Nanobody mutations against an ABM domain-containing protein from Sutterellaceae

Target sequence (possibly one domain of the protein): MADVVVLLEVTLLDGQKDGFLAKAEQIQFHLAHVPGFVRAERFQSVSEPNKVLSLSVWKDNESVKAFLTSQEHRKAQRESMEGVFSDYRITVASADRVFSPHEHH

Starting nanobody: QVKLEESGGGSVQAGGSLRLSCAASGHTSRNNAMGWFRQVPGKEREGVARIYLIFDAEWYADSVRDRFTISQDNAKNTVYLQMNSLKLEDTAIYYCTLNRFFLLFYSDDDIVWGQGTQVTVSS

In silico complex, binder last:
């Protein structure tokens, strides 16, 4: 089965980027123990200083779904994202082909 | 500016089935979660089921797991709750909800509530 790639594009309100990135780093530390999580990384837009791309890679759709639904019991600890984003976009894709120079022998 | 229209409630004997519908109108997005809470008068609302639309990911409270099924019809901006094997304890007002979510971040911002639909289960 192909890996699932989730892209979250966020445009942050002024003064919110450092806090957003700090939270993303804390979440990434915990993701290492989530079944089916492969990797995640954040990227800064070159042309838009308040725009960040959060990329995550998952083994399959079922792993993403299980992660989402496992968060329901933690609702009481949720934080408001009001005033953090001015815009966002979520893209979910299947990776048809992957190549890396370091994977050959 | 999002509005929720609920339907499908009513009375049924224990062991019976009902199907609730909730249609969203106004500005909607595939990055929403929709679902139901229920409330018995004098008690706090409790979550029943939720669907994360873009992922088609379903969550159920333990008390309804395997008896209730949540589903979506994207073309109609509508979610359904199929309630089977109904028990006396399922008697409540059922509220459709809609809220935004982010995969790696939780948000309880701006939950939209329906007006509520009475479900009554009798023996």
């Amino acid at each position: 089965m192909a890996d699932v790639v989730v892209l979250l594009e966020v445009t942050l309100l002024d003064g919110q980027k450092d806090g957003f990135l700090a939270k993303a780093e804390q979440i990434q530390f915990h993701l290492a123990h989530v079944p089916g999580f492969v990797r995640a990384e954040r990227f800064q837009s070159v042309s838009e200083p308040n725009k960040v791309l959060s990329l995550s890679v998952w083994k399959d759709n079922e792993s993403v779904k299980a992660f989402l639904t496992s968060q329901e019991h933690r609702k009481a600890q949720r934080e408001s994202m009001e005033g953090v984003f001015s815009d966002y976009r979520i893209t979910v894709a299947s990776a048809d082909r992957v190549f890396s120079p370091h994977e050959h022998h | 500016q999002v509005k929720l229209e609920e339907s499908g409630g009513g009375s049924v004997q224990a062991g019976g089935s009902l199907r609730l519908s909730c249609a969203a109108s106004g500005h909607t997005s595939r990055n929403n979660a929709m679902g139901w809470f229920r409330q018995v008068p004098g008690k706090e609302r409790e979550g029943v089921a939720r669907i994360y639309l873009i992922f088609d990911a379903e969550w159920y409270a333990d008390s309804v797991r395997d008896r209730f099924t949540i589903s979506q019809d994207n073309a109609k901006n509508t979610v359904y709750l199929q309630m089977n094997s109904l028990k006396l304890e399922d008697t409540a007002i059922y509220y459709c909800t809609l809220n935004r979510f982010f995969l790696l971040f939780y948000s309880d911002d701006d939950i939209v509530w329906g007006q509520g639909t009475q479900v009554t289960v009798s023996s």

The site combined helices, strands and a loop of the target. The nanobody's CDR3 laid hydrophobic side chains against target residues including V6, L8, F20, I27, F67 and M81. CDR2 lay along the target's V64 to E72, where the nanobody's R50 formed a salt bridge with E72. Numbering runs sequentially along each chain and follows no antibody scheme.

All structures and binding outcomes here were computed, and none came from an experiment. Each variant was made from the running best and compared with it, and its mutations were dropped unless noted.

Variant 1. F to Y at position 102 and Y to N at position 106 were predicted to strengthen binding. Y102 stayed against the target's M81, F85 and Y88, though it left L8. The old Y106 had only rested on target Q71, whereas N106 also hydrogen-bonded to R78 and to the backbone at R74 and E79. A small polar residue may suit this loop, although the two mutations were not separated. This became the running best.

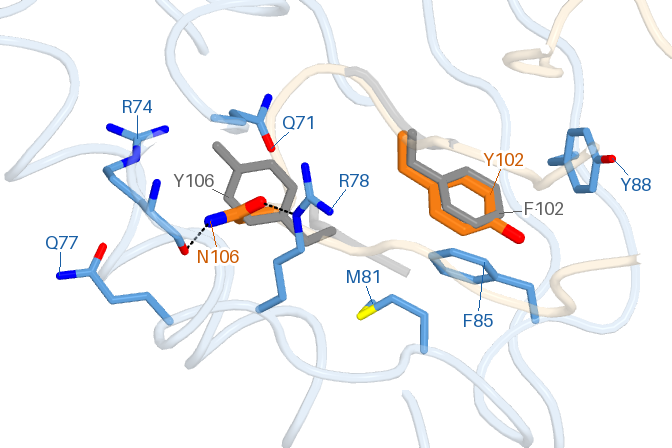
Y to N at 106 and F to Y at 102, with old side chains in gray, new ones in orange, and target Q71, R74, R78, M81 and Y88 in blue. In every panel, a dashed line is a polar contact in that particular model; only those that persist from model to model count as bonds in the text.

Variant 2. With R to S at position 50 and F to S at position 55, the nanobody was expected to be a much weaker binder. No reliable complex emerged. R50 had paired with the target's E72, and F55 had covered V6, V64, L68, I90 and V92. Serine offers neither the charge nor the hydrophobic bulk, so either loss could have mattered.

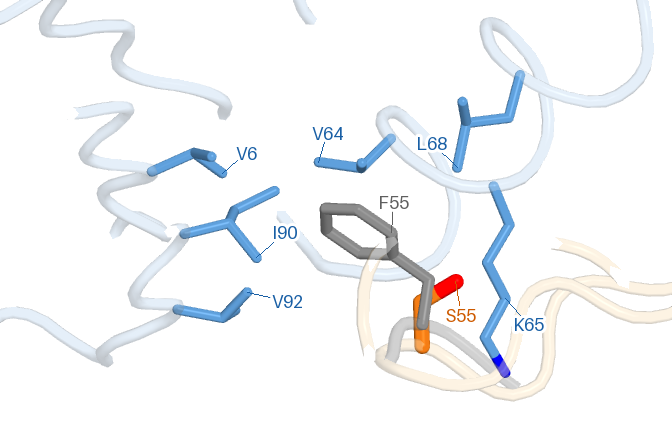
F to S at 55, overlaid on the earlier pose, with target V6, V64, L68, I90 and V92.

Variant 3. R to P at position 50 and Y to P at position 102 were predicted to weaken binding greatly. The nanobody could not be placed with confidence. The mutations removed the charge facing target E72 and the ring against M81, F85 and Y88. Proline also restricts the backbone and may have distorted either loop.

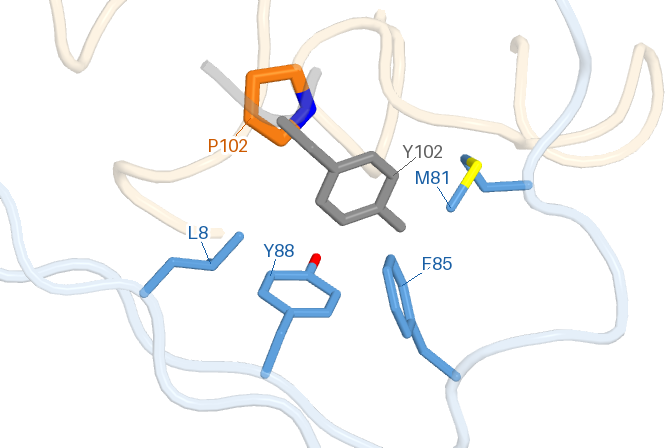
Y to P at 102, overlaid on the earlier pose, with target L8, M81, F85 and Y88.

Variant 4. Combining R to S at position 50 with D to E at position 109 gave what was expected to be a far weaker binder. Its placement was again uncertain. D109 had hydrogen-bonded to the target's S80 and the backbone of M81 and E82, which a longer acid might not manage. The recurring loss of R50, however, suggested a shared cause.

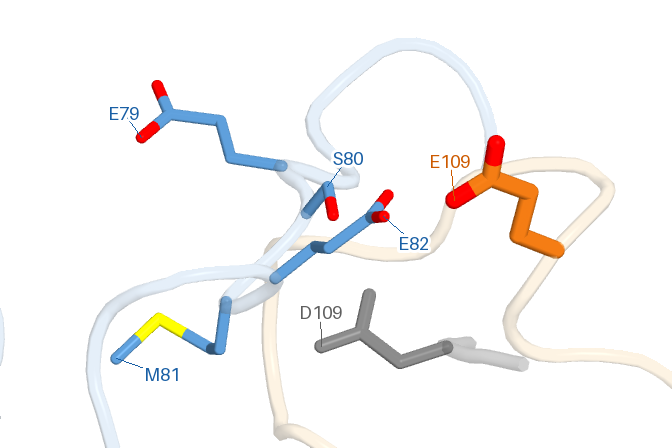
D to E at 109, overlaid on the earlier pose, with target S80, M81 and E82.

Variant 5. S to A at position 29 and Y to V at position 52 were predicted to weaken binding. Neither new residue kept a steady contact. S29 had only grazed the target's Y88, but Y52 had rested on L68 and hydrogen-bonded to E72. Valine is shorter and has no hydroxyl, making position 52 the likelier cause.

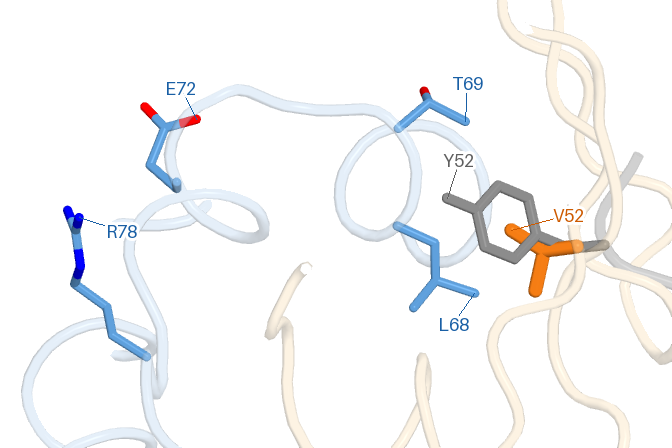
Y to V at 52, with target L68, T69 and E72.

Variant 6. After I to L at position 54 and F to M at position 105, predicted binding was about the same. L54 kept the target's I90 but lost V92, while M105 kept K23, I27 and M81 but lost F20 and A24. Some CDR3 hydrogen bonds also disappeared. The contacts did not explain why these losses cost so little, and the running best stayed in place.

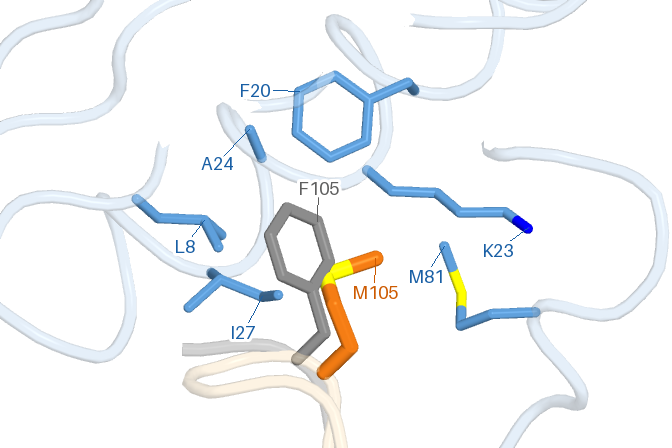
F to M at 105, with target F20, K23, A24, I27 and M81.

Variant 7. L to F at position 104 and F to W at position 105 produced what was expected to be a stronger binder. L104 had touched only the target's L31, while F104 added I27, W58 and F67. W105 exchanged K23 and A24 for L8 and F85, retaining F20, I27 and M81. Together, the larger aromatics probably filled this hydrophobic surface more completely. Both were carried forward.

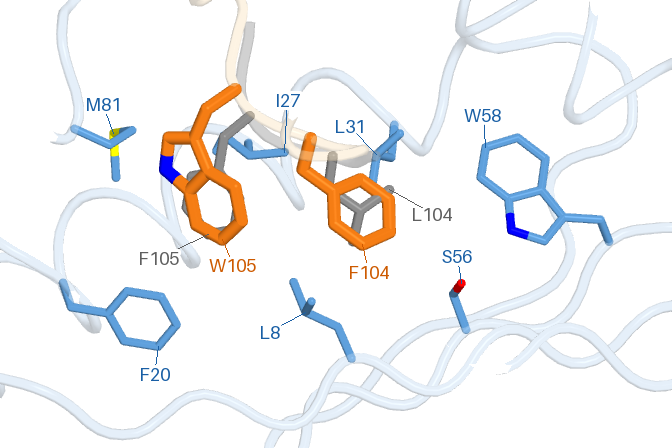
L to F at 104 and F to W at 105, with target L8, F20, I27, L31, W58 and M81.

Variant 8. L to F at position 103 and D to E at position 108 were predicted to strengthen binding greatly. F103 kept leucine's contacts with the target's V6, F67, L68 and Q71 and added W58 and V64, while the neighbouring F104 shifted from target W58 to S56. E108 made the same salt bridge to target R78 as D108 had. The added ring was the more visible gain, though it was not tested alone. This became the running best.

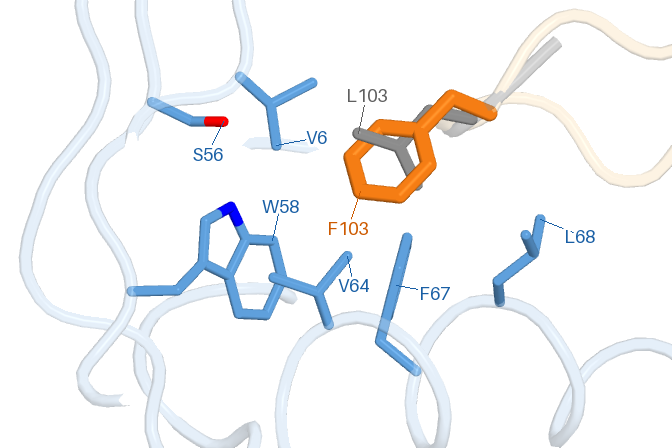
L to F at 103, with target V6, W58, V64, F67 and L68.

Variant 9. The nanobody with E to Q at position 58 and D to E at position 109 was expected to be a weaker binder. Position 58 only brushed the target's T69 either way. D109 had hydrogen-bonded to target S80 and the backbone of M81, but E109 made neither bond. The extra methylene probably put the carboxylate out of register with the loop.

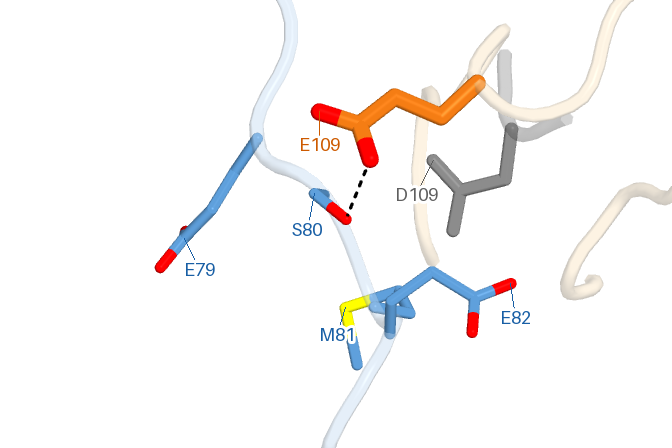
D to E at 109, with target S80, M81 and E82.

Variant 10. A large weakening of binding was predicted for R to L at position 50 with R to K at position 100. L50 had no lasting contact, and the nanobody's Y52 and W59 also lost target E72. K100 traded arginine's hydrogen bond and packing with target Y88 for a salt bridge to E82. That new pair apparently could not offset the losses.

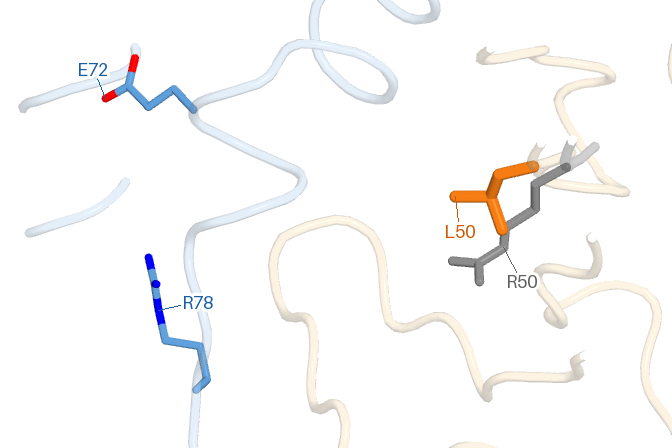
R to L at 50, with target E72 and R78.

Variant 11. R to I at position 50 and N to R at position 106 were predicted to leave a far weaker binder. I50 only skimmed the target's R74, and the nanobody's R50, Y52 and W59 contacts with E72 all disappeared. R106 gave up asparagine's backbone hydrogen bonds and touched target Q77, placing its positive charge near R74. Repulsion there may have added to the cost.

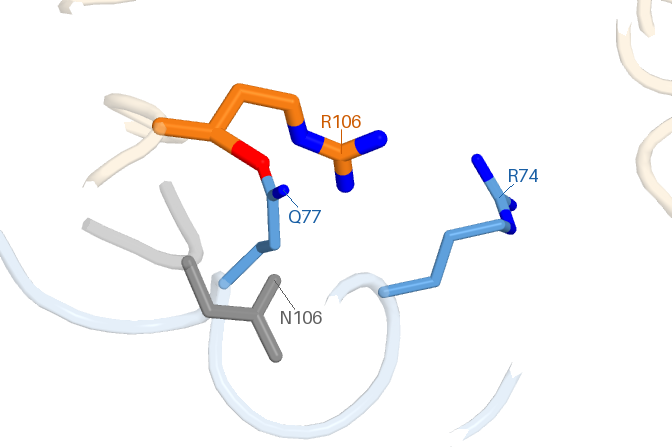
N to R at 106, with the old binder overlaid on the new pose, beside target R74 and Q77.

Variant 12. With F to I at position 104 and S to V at position 107, binding was predicted to weaken sharply. F104 had sat against the target's I27, L31, S56 and F67, whereas I104 made only glancing contacts. V107 met target E79 and M81 more closely than serine had, but the nanobody's W105 lost M81 and N106 loosened from the loop. The smaller, branched isoleucine probably left space unfilled.

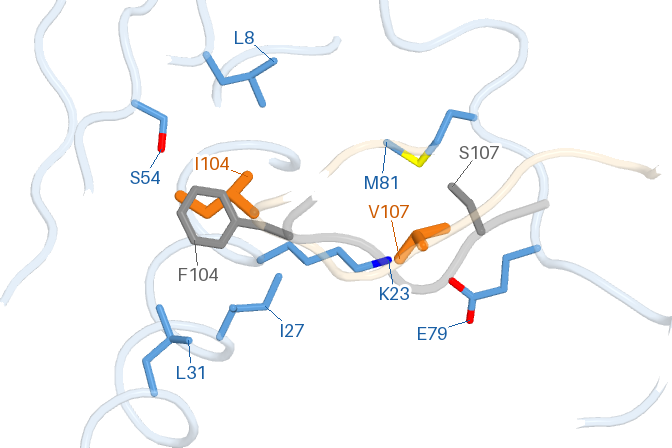
F to I at 104 and S to V at 107, with target I27, L31, E79 and M81.

Variant 13. F to L at position 55 and Y to L at position 102 were expected to make a much weaker binder. L55 kept the target's V64 and V92 but lost V6, L68 and I90. L102 exchanged target M81 for L8, and the nanobody's F103 lost its backbone hydrogen bond to Q71. Hydrophobicity without the breadth of a ring seemed insufficient at one or both positions.

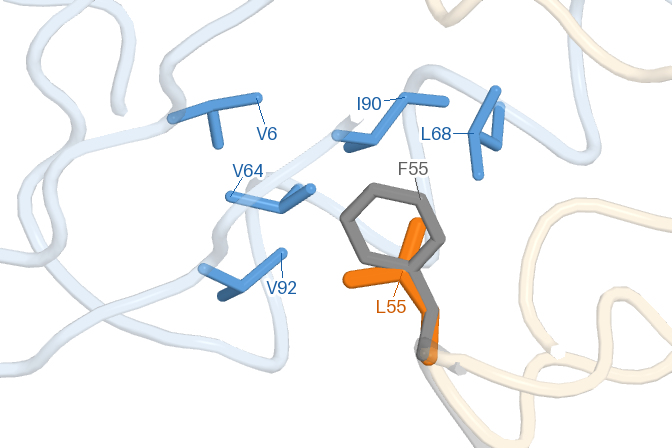
F to L at 55, with target V6, V64, L68, I90 and V92.

Variant 14. Y to F at position 102 and F to L at position 104, both reversions, were predicted to weaken binding greatly. F102 moved from the target's M81, F85 and Y88 to L68 and I90, while L104 lost only S56. The nanobody's F101 now met target M81, suggesting that CDR3 had settled differently.

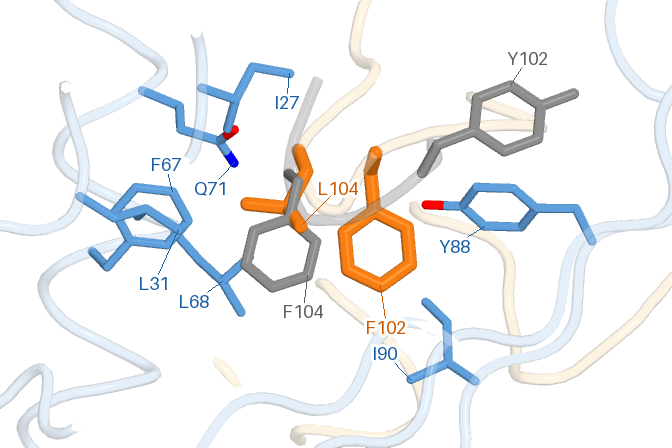
Y to F at 102 and F to L at 104, with target I27, L31, F67, L68, Y88 and I90.

Variant 15. Pairing Y to F at position 102 with F to L at position 103 gave a nanobody expected to be a weaker binder. This time F102 retained all of tyrosine's contacts, so losing the hydroxyl did not always displace the ring. L103 gained a backbone hydrogen bond to the target's Y88 but lost W58 and V64, which again pointed to the value of F103.

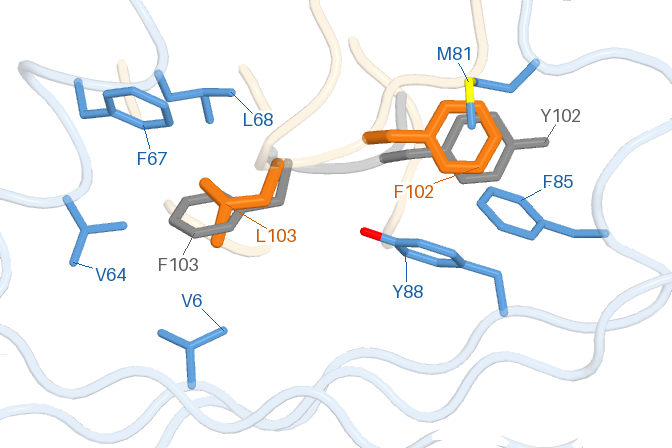
Y to F at 102 and F to L at 103, with target V6, V64, F67, M81, F85 and Y88.

Variant 16. Weaker binding was predicted for Y to V at position 102 with S to Y at position 107. V102 exchanged the target's F85 for L8. Where serine had made only light contact, Y107 hydrogen-bonded to target E79 and lay against M81, V84 and F85. These gains apparently did not cover the loss of the ring at 102 and of the backbone bond from the nanobody's F103 to target Q71.

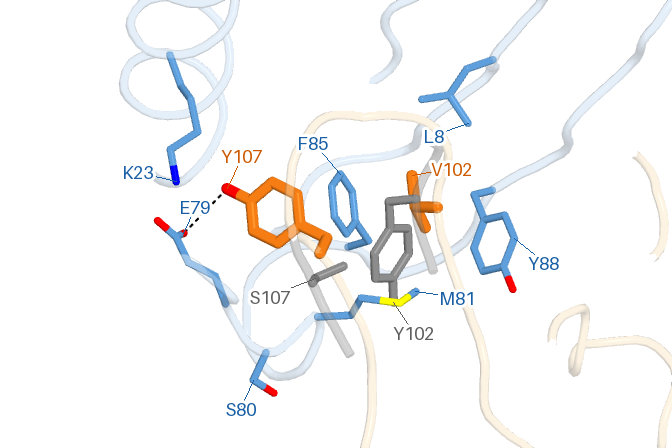
Y to V at 102 and S to Y at 107, with target L8, E79, M81, F85 and Y88.

Variant 17. W to F at position 105 and N to Y at position 106 were predicted to weaken binding. F105 regained the target's K23 but no longer reached L8 or F85. Y106 kept target R78 and the backbone pairing with E79, but lost Q71 and the hydrogen bond to R74. Either reversion could have been responsible.

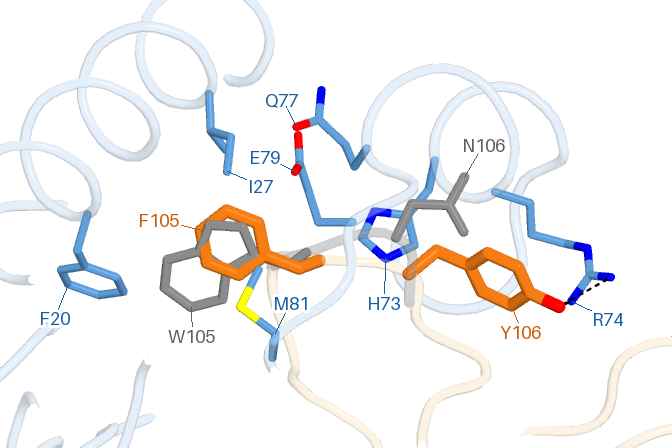
W to F at 105 and N to Y at 106, with target F20, I27, R74, E79 and M81.

Variant 18. With R to P at position 100 and F to L at position 103, the nanobody was expected to be a far weaker binder. P100 lost arginine's hydrogen bond to the target's Y88 and scarcely reached it. L103 kept only target V6 among its packing partners, and the nanobody's R50 lost its salt bridge to E72. Since leucine at 103 had been less disruptive in variant 15, proline may have bent CDR3 and shifted the wider interface.

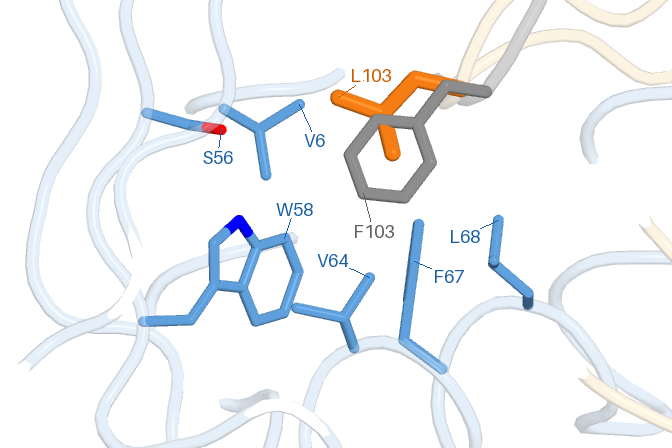
F to L at 103, with target V6, W58, V64, F67 and L68.

The best design overall was variant 8, carrying Y102, F103, F104, W105, N106 and E108. It had a confidently modelled interface and was expected to be a much stronger binder than the starting nanobody.

Final sequence: QVKLEESGGGSVQAGGSLRLSCAASGHTSRNNAMGWFRQVPGKEREGVARIYLIFDAEWYADSVRDRFTISQDNAKNTVYLQMNSLKLEDTAIYYCTLNRFYFFWNSEDDIVWGQGTQVTVSS

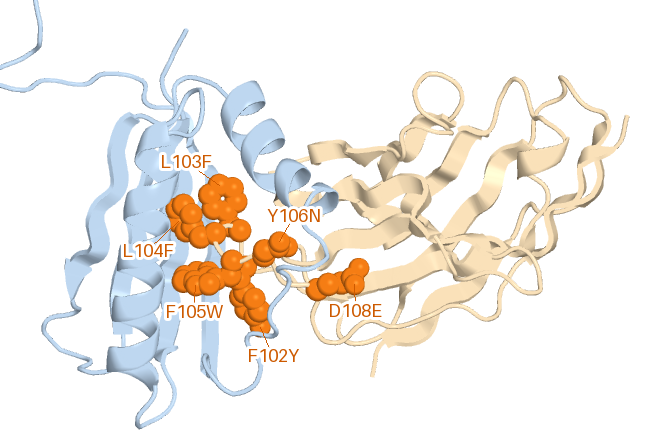
The whole final complex, with the target in pale blue, the nanobody in pale orange and the side chains that differ from the start as orange spheres.

The predictions favored a run of aromatics in CDR3: Y102 against the target's M81, F85 and Y88, F103 against V6, W58, V64 and F67, F104 against I27 and L31, and W105 against L8 and F20. In CDR2, they favored keeping F55 on the hydrophobic patch around target V64 and V92, with R50 and Y52 both holding E72.

Along the polar edge, the predictions favored N106 for the backbone of the target's loop, an acid at 108 facing R78, the short D109 beside S80, and R100 against Y88. They argued against replacing R50, putting aliphatic residues at 55 or 102 to 104, introducing proline at 50, 100 or 102, and placing a positive charge near target R74. Because mutations always came in pairs, these preferences remained inferences, best supported where they recurred, as at positions 50 and 102 to 104.